# A minibinder against a Bacillales CBS domain-containing protein

The binder covers a largely helical surface of a CBS domain-containing protein from Bacillales, where aromatic side chains lie among charged residues and loops with exposed backbone. All structures and binding effects described here are computed, and none is a laboratory measurement.

Target sequence: MTTALEKELISRVRSAPVIAASGTCREALWVMFQHPESKCIVVCNPENEPLGLLMSERFFLIATGRLGIGLFYRETVVNYMNRLPLIADISTPLESLRNDAMNRLEMYRNDCVVVSRSGKFVGVLYVSDLLR

Starting binder, 80 residues: MEKAIKKLEEAVKGSPDPDRYKYVVKLLARANKITALELLKDMGEIFENPKNPDLTDEEREGVIRIGRTAKKLYEEVKAE

The two are predicted to dock like this:
Amino acid sequence: MTTALEKELISRVRSAPVIAASGTCREALWVMFQHPESKCIVVCNPENEPLGLLMSERFFLIATGRLGIGLFYRETVVNYMNRLPLIADISTPLESLRNDAMNRLEMYRNDCVVVSRSGKFVGVLYVSDLLR
Amino acid sequence: MEKAIKKLEEAVKGSPDPDRYKYVVKLLARANKITALELLKDMGEIFENPKNPDLTDEEREGVIRIGRTAKKLYEEVKAE
Repeated sequence: MTTALEKELISRVRSAPVIAASGTCREALWVMFQHPESKCIVVCNPENEPLGLLMSERFFLIATGRLGIGLFYRETVVNYMNRLPLIADISTPLESLRNDAMNRLEMYRNDCVVVSRSGKFVGVLYVSDLLR
Repeated sequence: MEKAIKKLEEAVKGSPDPDRYKYVVKLLARANKITALELLKDMGEIFENPKNPDLTDEEREGVIRIGRTAKKLYEEVKAE
């Protein structure tokens, strides 16, 4: 069911790959390589509720900077995900969401926004699409 | 391993979006042999079967070529 507020965000929302919280960094890396068009992966629980966000560029920088690459490959994504991404309901007014996104800490200000409907993952917003 | 890394790097540079895949080469370069074999095997399985429907034919072929190169390198490294 689509409301007038949802129509404004829906036109800007993009799909993004999802990975389970039990997913390994090996698994996340290969999902990111399979989806070069996506800037991120969203970590969800079995009920499709978002738990965290992995921005691809940040994840690659962490992976290449690690000592003990074999251990990284077997670690779970929850050890590296942003546990507190901006998560917005699909009905959130666009201007309100723009303000929330811009008030994030500088290191996260360009991160994707996770979009939900009644707590379930719907998609993501790139900052460029949000500000457009 | 050095030869394998260079071959994979060449395959990545020939892809339409080489910056996206350059970290695979860096990961391989830092891996011990056991981890390198795991990486090469996974590259082969995953990249030969690209699932992104939005890839152009050229992009898809480039990704598949990376996968084929990785499978070949897996056998070469395994035999060392």

Each trial edits the parent sequence, meaning the best design so far. Edited residues belong to the binder, and the residues they touch belong to the target.

## Helix 3 and its surroundings

Trial 1 makes D42K and N52R. D42 in helix 3 forms a salt bridge with target R26 and hydrogen-bonds to W30 and Y73, while loop residue N52 hydrogen-bonds to E37. In this binder, the pair greatly boosts predicted binding and is carried forward. The pose shifts: K42 keeps only W30, R52 forms a salt bridge with E37, and binder E38 takes over target R26. The new charge pairs may outweigh the lost one.

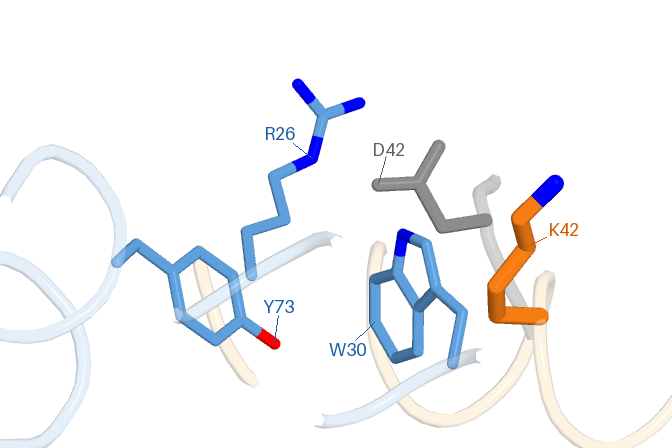
D42K beside target R26, W30 and Y73, with the old side chain gray, the new one orange and target residues blue. These views use one predicted model apiece and draw its polar contacts as dashes; only those that persist from model to model count as bonds in the text.

Trial 2 combines R30N, T35W, K42L and F47L, whose original residues touch target T64, Y73, W30 and F33 respectively. Predicted binding deteriorates after these edits. In a shifted pose, W35 reaches target L29, A63, I69 and their neighbors, but N30 has no steady partner and binder E38 loses its salt bridge. The bulky tryptophan may gain its contacts at the expense of others.

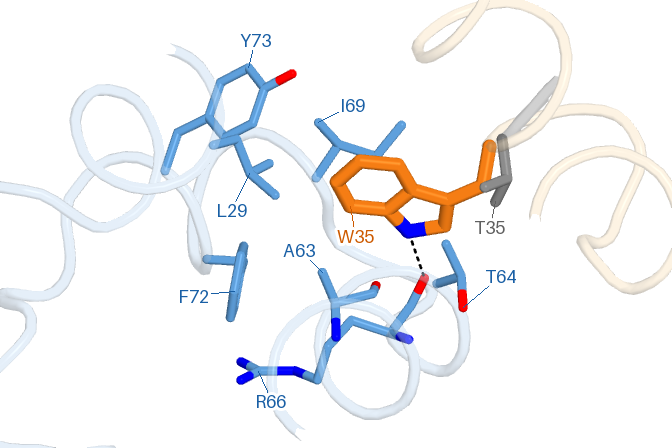
T35W among target L29, A63, T64, R66, I69, F72 and Y73, with the parent overlaid on the new pose.

Trial 3 makes K42H and F47I, replacing side chains that rest on target W30 and F33. One would expect this variant to bind much more weakly than the parent sequence. It cannot be placed reliably on the target, perhaps because isoleucine cannot reproduce the packing of one aromatic ring against another.

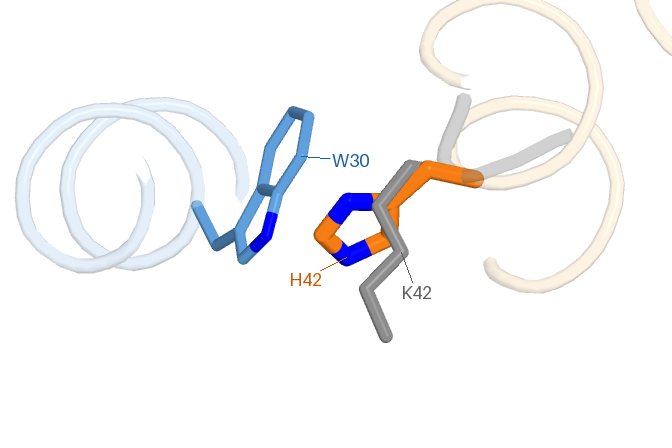
K42H beside target W30, overlaid on the parent's pose.

Trial 4 pairs E38M with F47I. E38 forms the salt bridge to target R26 and touches W30 and Y73, while F47 meets F33. Judged against the parent sequence, the pair confers greatly diminished predicted binding, with no dependable pose. Methionine cannot form a salt bridge, though F47I, shared with trial 3, could also be responsible.

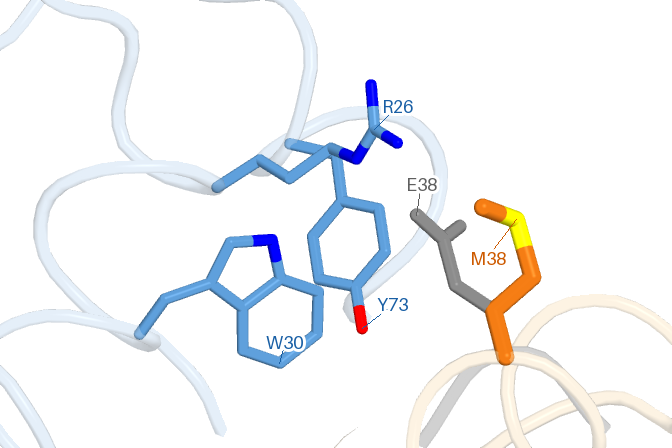
E38M beside target R26, W30 and Y73, overlaid on the parent's pose.

Trial 5 makes Y23E, T35K, K42M and R52L. Y23 lies against target F33 and F60, T35 against Y73 and K42 against W30, and R52 pairs with E37. This form is predicted to perform far worse than the parent sequence. Its placement is uncertain, but putting a charge beside aromatic rings and removing a salt bridge could both be costly.

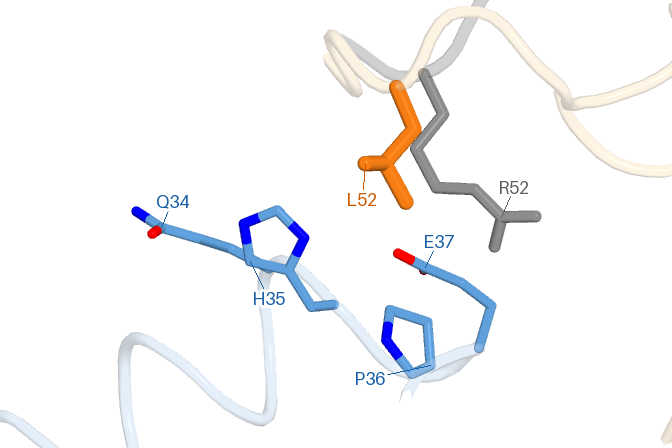
R52L beside target Q34, H35, P36 and E37, overlaid on the parent's pose.

## The helices around target F33

Trial 6 tries Y23W, L39I and F47V. All three original residues touch target F33, with Y23 also reaching F60 and L39 reaching W30. Per the model, the set probably impairs recognition severely. No clear pose emerges although the new residues are hydrophobic, suggesting that shape matters here.

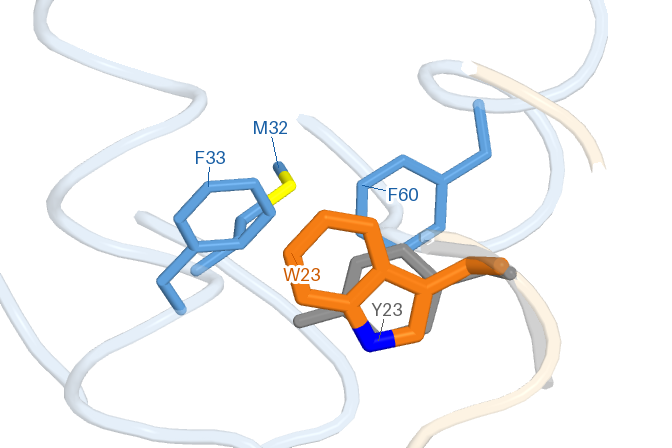
Y23W beside target M32, F33 and F60, overlaid on the parent's pose.

Trial 7 makes Y21V, Y23R, K33E and T35S. Y21 touches target P36, Y23 touches F33 and F60, and T35 touches Y73; K33 has no steady partner. In this binder, the edits sharply reduce predicted binding. The pose is unresolved, possibly because helix 2 loses the packing of both tyrosines.

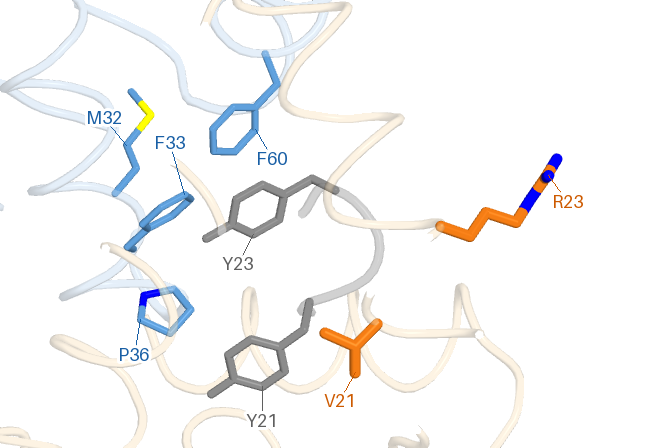
Y23R and Y21V beside target M32, F33, P36 and F60, overlaid on the parent's pose.

Trial 8 combines Y21F, Y23K, K26R and R30K. Besides the same tyrosines, it replaces K26, which grazes target T64, and R30, which hydrogen-bonds to the T64 backbone. Modelled binding deteriorates greatly, leaving no reliable pose. Y23K is the least conservative edit and a plausible cause, but it is not tested alone.

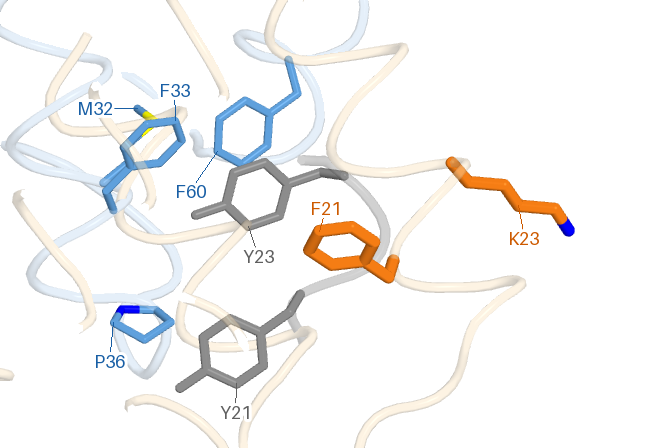
Y23K and Y21F beside target M32, F33, P36 and F60, overlaid on the parent's pose.

Trial 9 makes Y21L and I34E. Y21 rests on target P36, while I34 has no lasting target contact. One would expect the variant to bind far more weakly than the parent sequence. There is no trustworthy pose to explain this, though a charge at position 34 might disturb the binder's own fold.

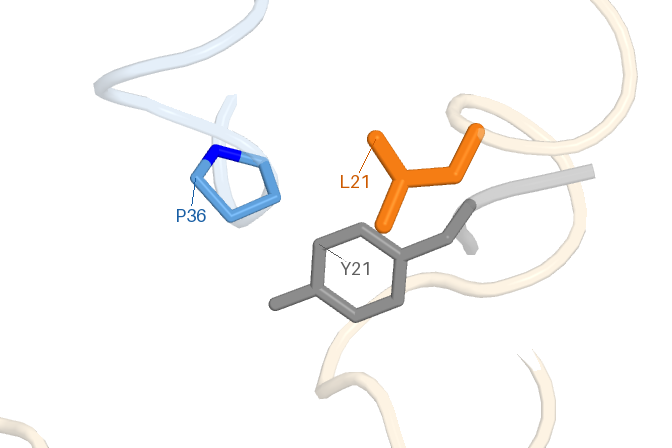
Y21L beside target P36.

Trial 10 makes R30E, L39V and I46L. R30 bonds to the backbone of target T64, L39 and I46 cover W30 and F33, and I46 also meets Q34. Judged against the parent sequence, the set confers much weaker predicted binding and an uncertain placement. Glutamate cannot donate arginine's hydrogen bond, and the reshaped hydrophobic residues may fit less well.

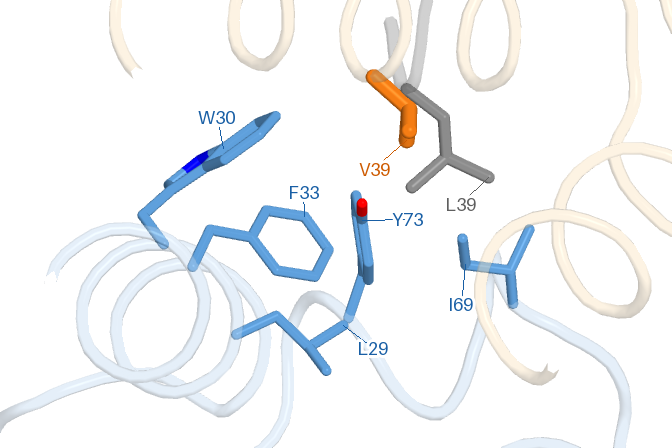
L39V among target L29, W30, F33, I69 and Y73.

Trial 11 combines Y23R, L27I, I46N and F47M. Each original residue touches target F33, and L27 also meets L29 and T64. This form is computed to perform far worse than the parent sequence. It finds no settled pose, plausibly because the hydrophobic enclosure of F33 becomes partly polar.

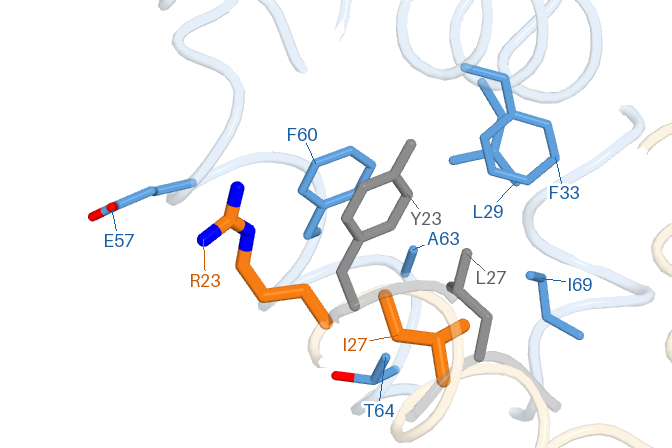
L27I and Y23R near target L29, F33, E57, F60, A63, T64 and I69, overlaid on the parent's pose.

## The target loops around P36 and G70

Trial 12 makes T35E, K42D and D54K. T35 touches target Y73 and K42 touches W30, while loop residue D54 has no steady partner. Per the model, the set probably enhances recognition greatly, and it becomes the parent sequence. The pose shifts, and E35 hydrogen-bonds to the backbone of target I69 and G70. D42 regains R26 and Y73, K54 stays free, and binder R20 gains backbone bonds to target M32 and H35. These polar anchors may act together. Since trial 1 advances while removing D42, the value of aspartate may depend on its context.

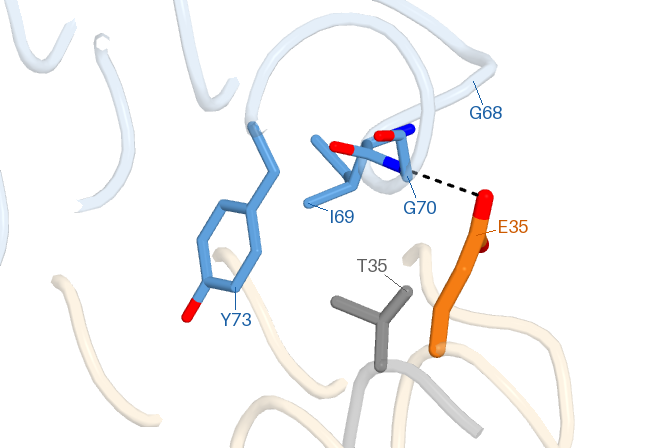
T35E beside target G68, I69, G70 and Y73.

Trial 13 makes E35Y, F47K and P53Y. E35 holds the backbone of target I69 and G70, F47 meets F33, and loop residue P53 touches E37. In this binder, the edits greatly reduce predicted binding. The pose is undetermined, but losing the carboxylate anchor and putting lysine against F33 are both plausible penalties.

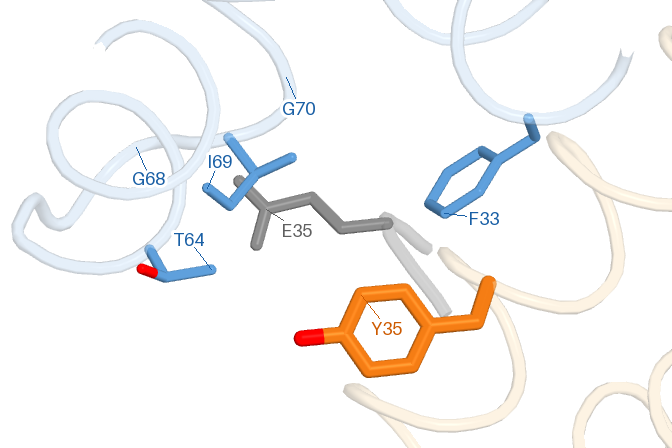
E35Y near target F33, T64, G68, I69 and G70, overlaid on the parent's pose.

Trial 14 pairs V24N with R30W in helix 2. V24 touches target F33, and R30 bonds to the backbone of T64 and R66. Predicted binding deteriorates steeply, with no dependable placement. Asparagine may be too polar for F33, or tryptophan too bulky beside T64.

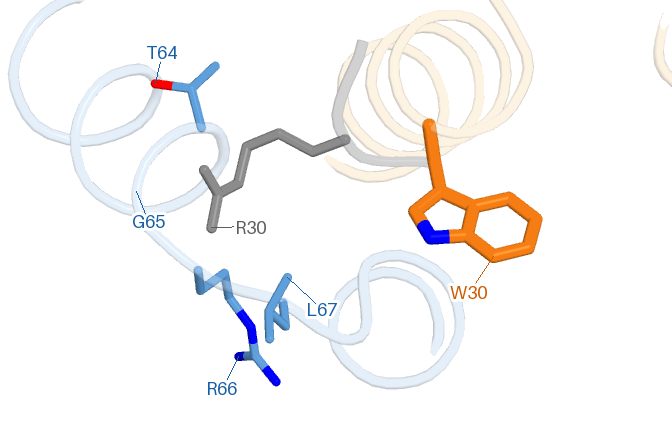
R30W beside target T64, G65, R66 and L67, overlaid on the parent's pose.

Trial 15 makes R20S, L27M, K51E and R52N. R20 in helix 2 bonds to the backbone of target M32, H35 and S38. L27 touches F33, A63 and T64, K51 touches Q34, and R52 touches P36. One would expect this variant to bind far more weakly than the parent sequence. No clear pose results, and serine is probably too short to replace arginine's bonds.

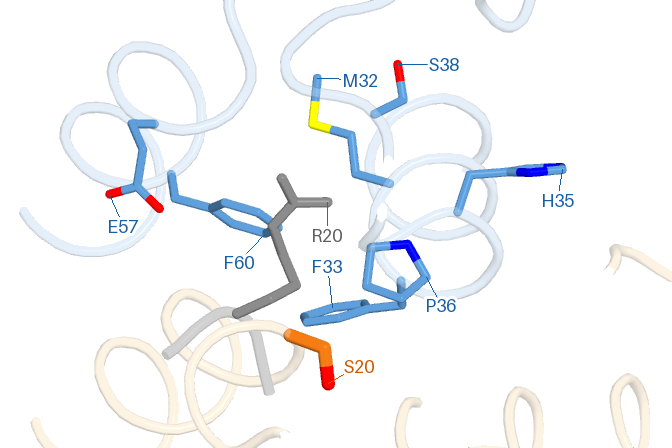
R20S near target M32, F33, H35, P36, S38, E57 and F60, overlaid on the parent's pose.

Trial 16 combines D17N, V24L, R30N and R52N. Loop residues D17 and R52 touch target P36, V24 touches F33, and R30 bonds to T64 and R66. Judged against the parent sequence, the set confers improved predicted binding and is carried forward. L24 spans target W30 and F33, N52 hydrogen-bonds to H35, E37 and the Q34 backbone, N17 keeps P36, and N30 keeps the T64 bond. Fuller packing and the new loop bonds may both contribute. R30N and R52N also occur in losing sets, so neither guarantees a gain.

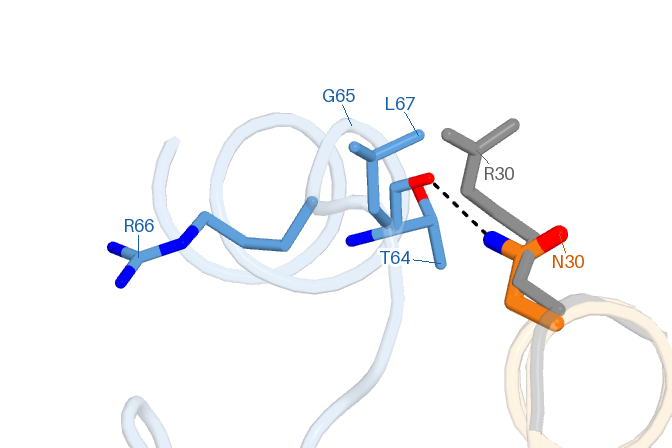
R30N beside target T64, G65, R66 and L67.

Trial 17 makes R20K, Y21L and N30R. All three original residues bond to target backbone: R20 at M32, H35 and S38, Y21 at F33, and N30 at T64. This form is predicted to perform far worse than the parent sequence. K20 bonds to P36 and S38 but misses M32 and H35, and L21 touches F33 without a hydrogen bond. R30 retains the T64 bond, so the other two edits are the likelier causes.

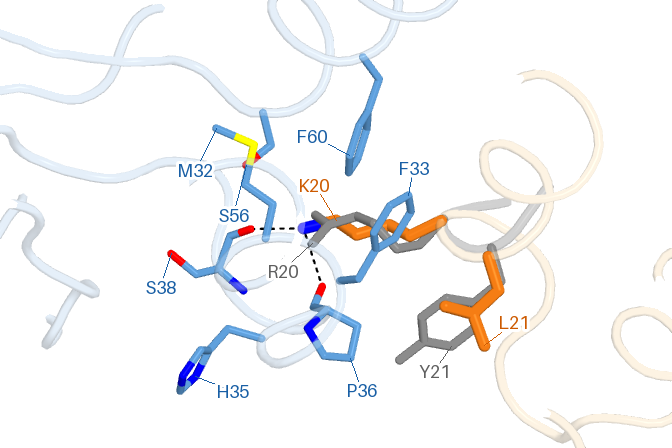
R20K and Y21L near target M32, F33, H35, P36, S38, S56 and F60.

## The whole interface

The design from trial 16 is the best overall, with predicted binding far better than that of the start.

Its sequence: MEKAIKKLEEAVKGSPNPDRYKYLVKLLANANKIEALELLKDMGEIFENPKNPKLTDEEREGVIRIGRTAKKLYEEVKAE

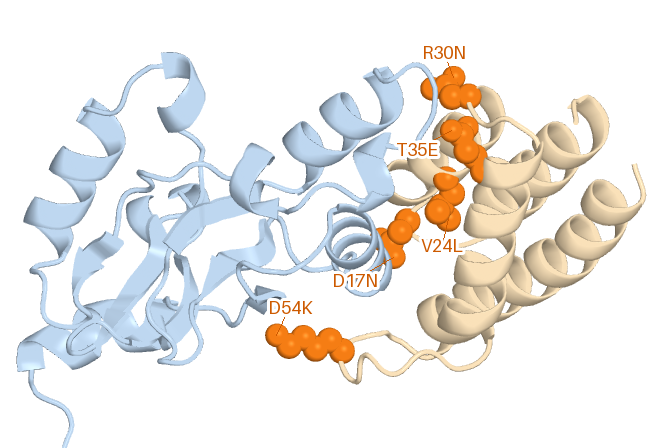
The final complex, with the target pale blue, the binder pale orange and side chains that differ from the start as orange spheres.

The predictions favor a hydrophobic cover over target W30, F33 and F60, built from aromatic Y21, Y23 and F47 together with L24, L27, M43 and I46. Around it, they favor polar side chains that meet the target's backbone: arginine at binder position 20, a hydrogen-bond donor at 30 and glutamate at 35. Acidic residues at 38 and 42 complement target R26, with E38 also reaching R74, and asparagine at 52 suits target Q34, H35 and E37.

The predictions disfavor sets that replace binder R20, Y21, Y23 or F47, or that put charged or small polar side chains against target F33. Every trial changes several residues, so these preferences describe combinations more securely than single positions.